Side-chain substitutions in a minibinder against a GerAC-like protein

The starting design is a 63-residue minibinder that lays two helices against a spore germination GerAC-like C-terminal domain-containing protein from Bacillaceae. All structures and binding outcomes here are computed predictions, with nothing measured at the bench.

Target: MQKLIKYMVASSLLFLSGCWDHAELTEYVFVQSLAIDQKKDGRIKLTTQFYKPAPKIASAGGGGESYFELETEAKSVFDAIRDVTIHLGRKANWGHVRFIVISEKVARKQYLGSVLDFFFRDHEPRLLTGVAVTEGSAADYLKEKPHVENTVSEQLNEVTKTGSKFSAKTYPANLFTIGKQLHSEVDTVYVPYLKKENAKENSIFVDGLSLFQGGKLKTIISNKETKSLMLALNDFQFGIISITCKGSKLQESFEITESHTNSSLEIKKGVVHYSLQPKLQASIGELECSKVETKHQLEVLHKKLEKQVNHNLMALLKQSQKKNIDIIGLGNHIYRSNPREWQRMKKEKVPYYKDAVFHVKSEVNILNTGTDISKPFHKKY

Starting binder: HKMSNEETIYFIMWLIRTLQYLLEKQANGGGSDPEAAEENQEQIEEVIEYLQYLIQRYIERNR

Predicted structure:
């Protein structure tokens, strides 16, 4: 009897959740994306981009905008969001937000969890809402006209996905990944860093990765450094790795088509030893200074690429130790494998990351599928 | 800034609501778009895995 009553109550709640009328739907304007800036006086400037009520009006005249923007200012992001209704004159629906851009200034000065707090408390979860940090004004990134996509938020989403999936130049941050990283033992958060080329339409591009620690932006690493980080995290899917020719500025490129990084952790006499073993399948993209006419020359190229991968990854890790930023979340790995030792390290404030010993050994297999890869593609000299 | 017990509970609740949403979406869309259904299933599995981890960590921290 009691189980039947609980089932009946649960079923009735499902019917109530669908009870809304047509008038309430027409009262809403749907938020597409946000830009979060901070003024010189410390106030937050929020730019909210909405679906335009009549998007087909522009199709009769060509080239028009499918959205409109509203700016609000307040002491906090939360207050600026609440003020949107006052300035809009209609209710805003936040459940379909596709992308949030945050200026570098806000990212350095505000706690990321506070900036995003509204979206973690929202009734309609949006775990795939993309997040990026911008060079300069975040609002300016919402004003770009997309080339391919219908909206700038779709363009932002594609630029960050493409930069991650096909280039390993960045990490496709969203509310779920940020939430997980903020709640980790070591709260290193990875967020795309965007730039735009001035005075050009559709000029937004990924230029590295923003690294948060303690909830605030601490450093921005380059696209090249991000590729090494993606290998360390086992998040490298596809991308190009380049070697600079000795004694010149010419570069040779290799397309990575498969990647898997094995890792292991061992604690010896209170010092963390962390081993990384990237295993890569590569094909030759462009050769500017190497010849691959024999099996021996191919093996030399294998070792050259392995050395470059090892060097780049070790350089990233050493730089992060110098900055004392746990860029790979090493403390999270310690917690999962040795939780008692992690608790001791926390209590005693052991400099576990600064003292860590890294061991990097990659394995690269170059597939000789290019057929005529022994000559530069466009060399005339 | 370390996350408090209250902040951790908020995030657990958000993940539970996210899971409920994904499960409802899977039940409603299971036959119409196989690629979307597969992606949605992968998200369900990822949320469940993280919820188990986070709940276990919460329990251990509060022993």
């Amino acid at each position: 009897m009691q189980k039947l009553i609980k089932y009946m109550v649960a079923s009735s709640l499902l019917f109530l959740s669908g009870c809304w009328d047509h008038a309430e739907l027409t009262e809403y304007v749907f938020v597409q994306s946000l830009a979060i800036d901070q003024k010189k006086d410390g106030r937050i400037k929020l730019t909210t981009q909405f679906y335009k009520p009549a998007p087909k009006i522009a199709s009769a005249g060509g080239g028009g905008e499918s959205y409109f923007e509203l700016e609000t200012e307040a002491k906090s992001v939360f207050d600026a969001i609440r003020d949107v209704t006052i300035h809009l004159g209609r209710k805003a629906n936040w459940g379909h937000v596709r992308f949030i851009v945050i200026s570098e200034k806000v990212a350095r000065k505000q706690y990321l969890g506070s900036v995003l707090d509204f979206f973690f408390r929202d009734h309609e979860p949006r775990l795939l809402t993309g997040v990026a940090v911008t060079e300069g004004s975040a609002a300016d990134y919402l004003k770009e006209k997309p080339h391919v996509e219908n909206t700038v938020s779709e363009q932002l989403n594609e630029v960050t996905k493409t930069g991650s999936k096909f280039s390993a130049k960045t990490y496709p941050a969203n509310l779920f990944t940020i939430g997980k990283q903020l709640h980790s033992e070591v709260d290193t958060v990875y967020v795309p860093y965007l730039k735009k080329e001035n005075a050009k339409e559709n000029s937004i591009f990924v230029d590295g990765l923003s690294l948060f620690q303690g909830g605030k932006l601490k450093t921005i690493i380059s696209n090249k450094e991000t590729k090494s980080l993606m290998l360390a995290l086992n998040d490298f899917q596809f991308g190009i790795i380049s070697i600079t020719c000795k004694g010149s500025k010419l570069q040779e490129s290799f397309e990575i088509t498969e990647s898997h990084t094995n890792s292991s952790l061992e604690i010896k006499k209170g010092v963390v030893h962390y081993s990384l073993q990237p295993k890569l399948q590569a094909s030759i993209g462009e050769l500017e200074c190497s010849k691959v006419e024999t099996k021996h020359q191919l093996e030399v190229l294998h070792k050259k690429l392995e050395k470059q991968v090892n060097h780049n990854l070790m350089a990233l890790l050493k730089q992060s130790q110098k900055k004392n930023i746990d860029i790979i979340g090493l403390g999270n790995h310690i917690y999962r494998s040795n939780p008692r030792e992690w608790q001791r390290m926390k209590k005693e404030k052991v400099p576990y990351y600064k003292d860590a010993v890294f061991h990097v050994k990659s394995e690269v297999n170059i597939l000789n599928t290019g057929t005529d890869i022994s000559k530069p593609f466009h060399k005339k000299y | 800034h370390k996350m408090s017990n209250e902040e951790t509970i908020y995030f657990i609740m958000w993940l539970i609501r996210t899971l409920q949403y994904l499960l409802e979406k899977q039940a409603n869309g299971g036959g119409s778009d196989p690629e979307a259904a597969e992606e949605n299933q992968e998200q369900i599995e990822e949320v469940i895995e993280y919820l188990q981890y986070l709940i276990q960590r919460y329990i251990e921290r509060n022993r």

On binder helix 1, Phe11, Trp14 and Leu15 cover a hydrophobic target patch that includes Phe120, Leu127, Leu175 and Phe176. Helix 2 forms salt bridges from Glu46 to target Lys180 and from Arg57 to target Glu185, while the N-terminal loop reaches target Tyr111 and His183. All substitutions are in the binder, and any residue numbered above 63 is the target's. Each trial starts from the reference, meaning the best design so far.

1. This trial combines p.Lys2Tyr, p.Arg57Tyr and p.Glu60Leu. Lys2 has no stable contact, Glu60 grazes target Tyr335, and Arg57 pairs with Glu185 while meeting Ser184, Tyr335 and the His183 backbone. The predicted binding call is a loss. The variant cannot be placed reliably, so blaming removal of the salt bridge is only an inference.

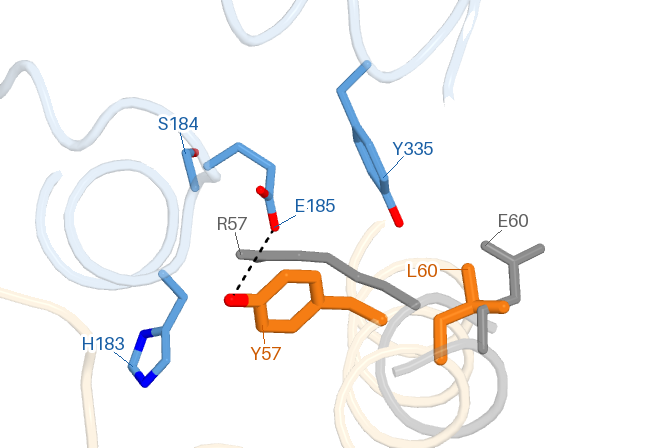
p.Arg57Tyr and p.Glu60Leu near target His183, Glu185 and Tyr335, with old side chains gray, new ones orange and target residues blue. In every panel, a dashed line is a polar contact in that particular model; the discussion ignores those that don't recur across predictions.

2. The substitution p.Arg57Lys changes that same partner of target Glu185. With it in place, the binder is predicted to outperform the reference, and it is carried forward. Lys57 keeps only the salt bridge, and the pose shifts, bringing binder Trp14 and Tyr21 against target Arg126 and Thr18 against Leu128. The slimmer cation may preserve the charge pair while letting the helices settle better.

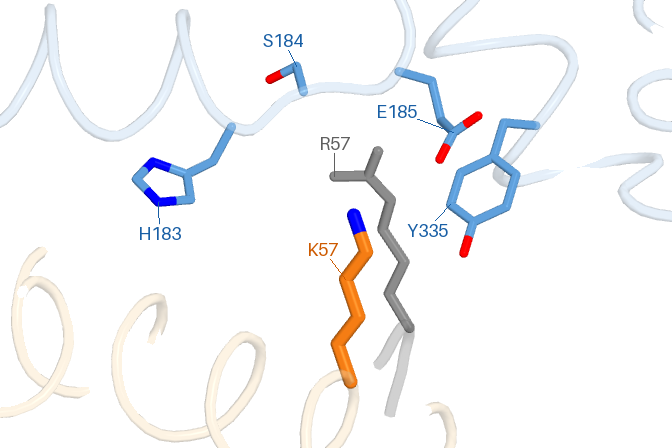
p.Arg57Lys near target His183, Ser184, Glu185 and Tyr335.

3. Next come p.His1Arg, p.Met3Pro and p.Trp14Phe. His1 now lacks a stable contact, Met3 rests on target His183, and Trp14 lies against Phe120, Arg126, Leu128, Leu175 and Phe176, hydrogen bonding to the Phe119 backbone. The modelled complex is likely far tighter, and it becomes the reference. Arg1 reaches Tyr111, Pro3 keeps His183, and binder Lys2 gains a hydrogen bond to the Glu185 backbone. Phe14 gives up Phe176 and the Phe119 bond. A smaller ring may fit better and proline may steady the loop, but neither is tested alone.

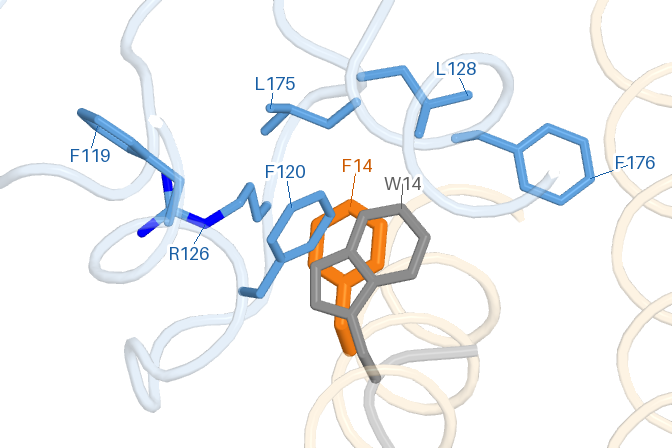
p.Trp14Phe among target Phe120, Arg126, Leu128, Leu175 and Phe176.

4. Helix 2 receives p.Tyr50Thr, p.Gln52Ala and p.Leu54Val. Tyr50 lies on target Phe176 and Lys180, Gln52 brushes target Lys6, and Leu54 just reaches His183. Binding-wise, the variant is predicted to be improved, and all three stay. Thr50 keeps both partners, Ala52 has none, and Val54 settles on His183. Binder Phe14 gains Phe176, although binder Glu39 loses a salt bridge to Lys165. The smaller side chains together may allow a closer approach.

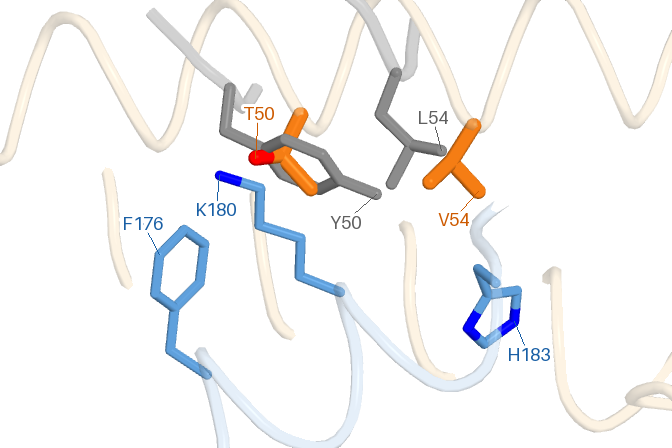
p.Tyr50Thr and p.Leu54Val beside target Phe176, Lys180 and His183.

5. This trial makes p.Leu23Ser, p.Glu38Arg and p.Gln56Lys. Of the old residues, only Gln56 touches the target, lightly, at Tyr335. The expected effect is that binding gets neither stronger nor weaker, so the reference stands. Lys56 still only skims Tyr335 and the other two stay off the interface, which probably explains the tolerance.

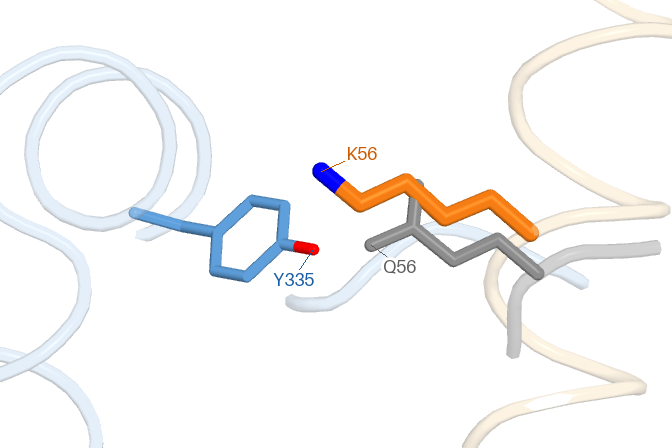
p.Gln56Lys beside target Tyr335.

6. The substitutions are p.Tyr10Ile, p.Phe11Val and p.Tyr53Phe. Tyr10 touches target Arg121, and Phe11 sits among Phe120, Gly179, Lys180 and His183. Tyr53 meets Ser184 and Tyr335 and hydrogen bonds to both backbone and side chain of Glu185. The computed call is a large loss. Ile10 adds Phe120, but Val11 no longer reaches Gly179 or Lys180, and Phe53 retains only Ser184. The missing ring at 11 and the missing hydroxyl at 53 are both plausible causes.

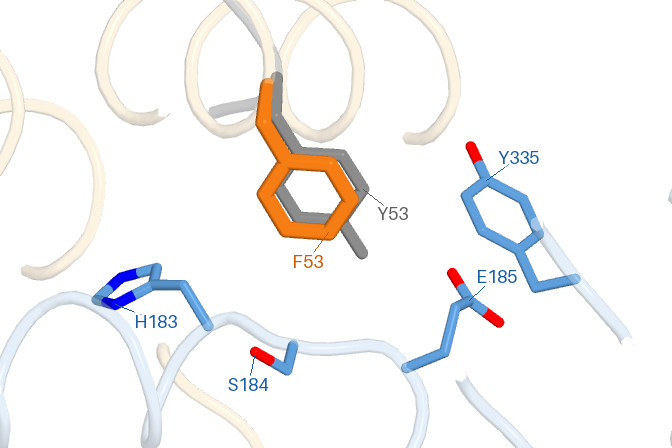
p.Tyr53Phe near target Ser184, Glu185 and Tyr335.

7. Here p.Leu15Tyr, p.Glu46Asp and p.Val47Leu replace residues surrounding target Phe176, with Glu46 also paired to Lys180. With these in place, the binder is predicted to underperform the reference by a wide margin. Those contacts survive, and Tyr15 adds hydrogen bonds to the Gly179 and Lys180 backbone. However, binder Phe11 loses Lys180 and Phe14 loses Phe176, suggesting that the added bulk displaces neighbouring rings.

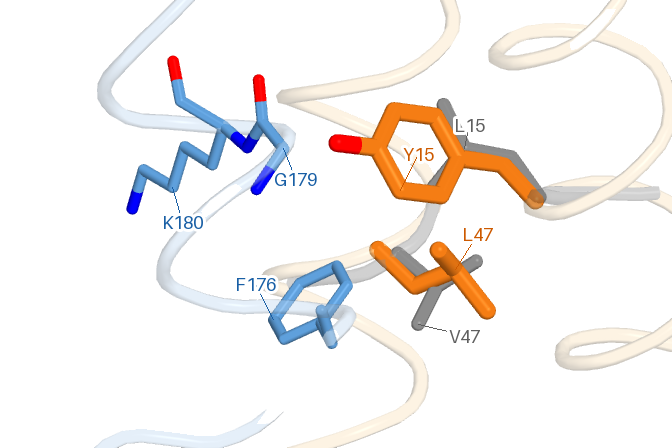
p.Leu15Tyr and p.Val47Leu around target Phe176, Gly179 and Lys180.

8. This trial joins p.Thr18Ser, p.Gln43Leu and p.Gln56Lys. Thr18 grazes target Leu128, Gln43 has no lasting partner, and Gln56 brushes Tyr335. The modelled complex is likely tighter, and it becomes the reference. Leu43 nestles against Leu127, Leu128 and Phe176, while Ser18 and binder Leu22 meet Leu127. Lys56 remains marginal, so better coverage of the hydrophobic patch is the likeliest reason, though no substitution is isolated.

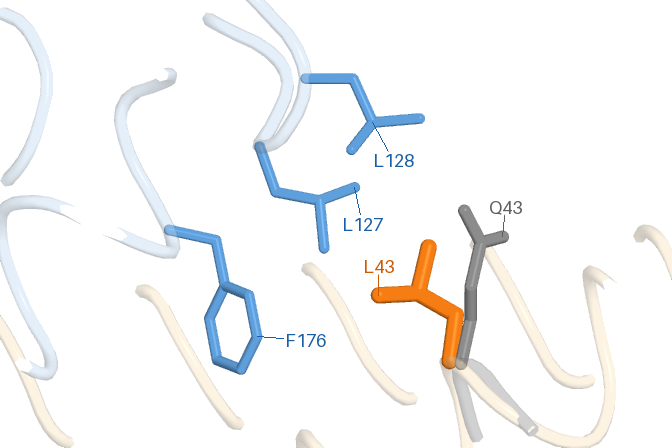
p.Gln43Leu beside target Leu127, Leu128 and Phe176.

9. The substitutions p.Arg1His, p.Pro3Met and p.Phe14Trp restore the starting residues. Arg1 currently touches target Tyr111 and bonds backbone to backbone with Gly214, Pro3 meets Leu182 and His183, and Phe14 meets Phe120, Leu127 and Leu175. Predicted binding is impaired. His1 loses Gly214, Met3 loses Leu182, and binder Thr8 leaves His183. Trp14 touches more of the target than phenylalanine does, but perhaps at its neighbours' expense. The direction agrees with trial 3.

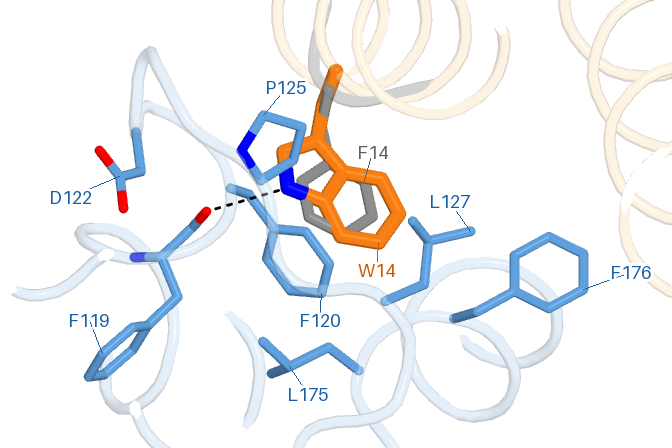
p.Phe14Trp among target Phe119, Phe120, Pro125, Leu127, Leu175 and Phe176.

10. On its own, p.Thr50Gln changes a residue lying on target Phe176 and Lys180. The likely effect, as computed, is little change in binding, and the reference stays. Gln50 keeps both partners, so this site seems to accept either polar side chain, even though the salt bridge from binder Glu46 and the hydrogen bond from Thr8 drop out.

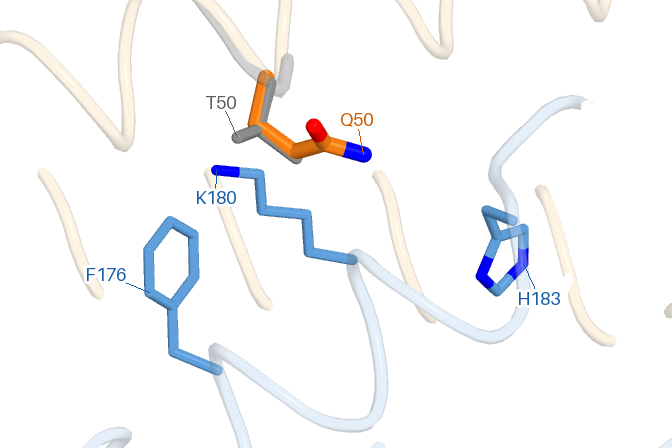
p.Thr50Gln near target Phe176, Lys180 and His183.

11. The substitution p.Arg1Thr replaces the residue contacting target Tyr111 and Gly214. The predicted call is no change, and Arg1 is retained. Thr1 makes the same contacts. The Gly214 bond uses only backbone atoms, which may be why arginine's charge appears dispensable.

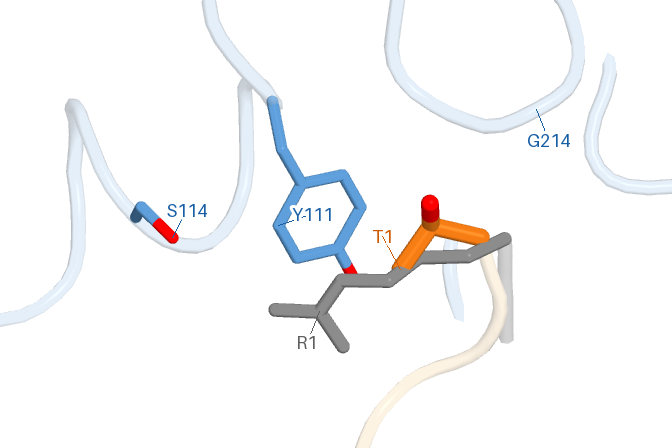
p.Arg1Thr near target Tyr111, Ser114 and Gly214.

12. Next, p.Ser18Asn alters a residue resting on target Leu127. With it in place, the binder is expected to match the reference, which is kept. Asn18 adds contact with Arg126 and hydrogen bonds to the Pro125 and Leu127 backbone. These bonds may only repay the cost of stripping water from the amide.

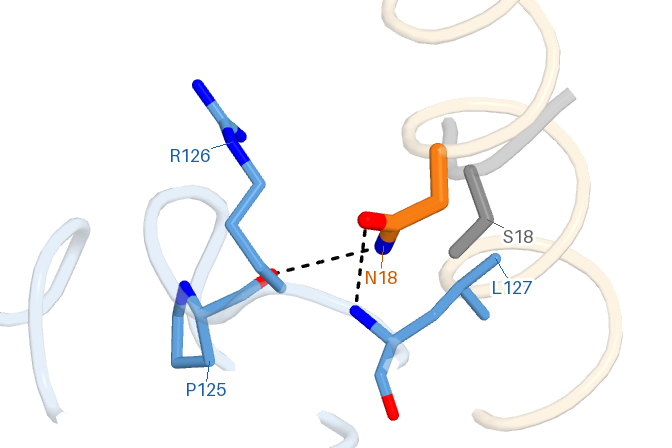
p.Ser18Asn beside target Pro125, Arg126 and Leu127.

13. This trial combines p.Arg1Thr, p.Phe11Ala and p.Leu22Met. Arg1 contacts target Tyr111 and Gly214, Phe11 meets Phe120, Gly179, Lys180 and His183, and Leu22 touches Leu127. The complex is predicted to be far looser, and no trustworthy binding arrangement emerges. Since p.Arg1Thr alone is neutral, suspicion falls on the other two, especially the cavity that alanine would leave at 11.

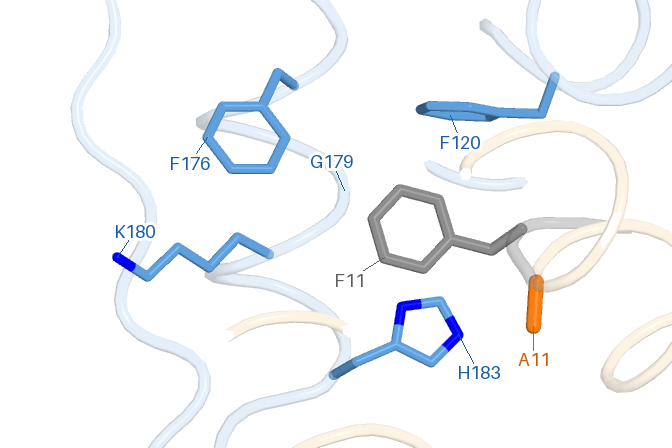
p.Phe11Ala, overlaid on the reference pose, near target Phe120, Gly179, Lys180 and His183.

14. The substitutions are p.Arg1Tyr, p.Tyr53His and p.Lys57Tyr. Arg1 meets target Tyr111 and Gly214, while Tyr53 and Lys57 both engage Glu185. Binding-wise, the variant is modelled as impaired. Tyr1 keeps only Tyr111, and His53 and Tyr57 both turn to His183. Glu185 loses these partners and ends up near the like charge of binder Glu60, which plausibly contributes.

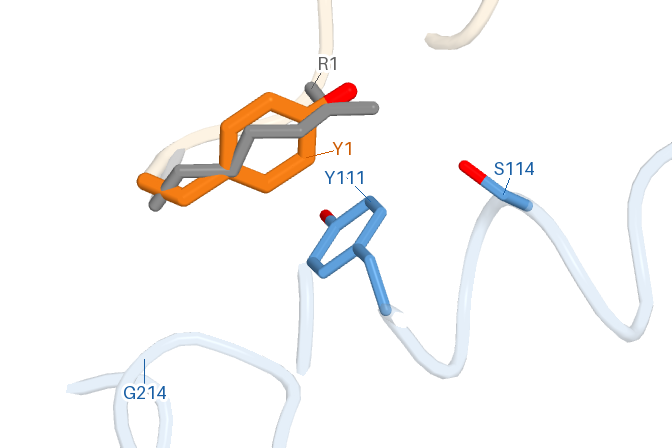
p.Arg1Tyr near target Tyr111, Ser114 and Gly214.

15. This trial makes p.Arg1Trp, p.Leu15Phe and p.Ser18Leu. Arg1 touches target Tyr111 and Gly214, Leu15 touches Phe176, and Ser18 touches Leu127. The expected effect is that binding gets much weaker. Each new residue reaches further: Trp1 to residues including Leu182 and Asp187, Phe15 to Gly179, and Leu18 to Leu128 and Phe176. Yet binder Thr8 loses His183 and Phe11 loses Lys180. As in trial 7, a ring at 15 may crowd Phe11, although it is never tested alone.

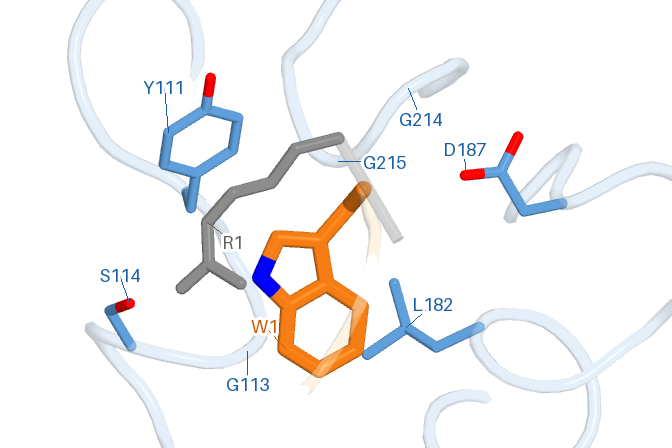
p.Arg1Trp among target Tyr111, Gly113, Leu182, Asp187, Gly214 and Gly215.

The best design overall comes from trial 8 and is predicted to bind far better than the start, with a confidently modelled interface. It carries p.His1Arg, p.Met3Pro, p.Trp14Phe, p.Thr18Ser, p.Gln43Leu, p.Tyr50Thr, p.Gln52Ala, p.Leu54Val, p.Gln56Lys and p.Arg57Lys.

Final binder: RKPSNEETIYFIMFLIRSLQYLLEKQANGGGSDPEAAEENQELIEEVIETLAYVIKKYIERNR

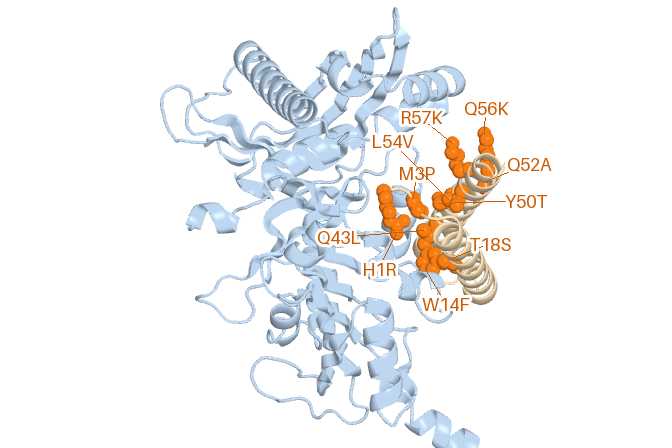
The whole final complex, with the target pale blue, the binder pale orange and side chains that differ from the start as orange spheres.

Against this target, the predictions favor a closely fitted hydrophobic face: phenylalanines at binder positions 11 and 14 against target Phe120, and aliphatic Leu15, Leu43 and Val47 around target Phe176. Compact Pro3 and Val54 suit target His183, and modest polar side chains work at 18 and 50. Around that face, the favored designs offer target Glu185 a tyrosine hydroxyl from 53 and a lysine from 57, and offer Lys180 a glutamate from 46. Position 1 can make its backbone bond to target Gly214 as either arginine or threonine.

The predictions argue against shrinking position 11, putting a ring at 15, or removing the partners of Glu185, though each warning rests on combined substitutions. They also give little reason to enlarge a side chain simply to add contacts, particularly where it could unseat a neighbour.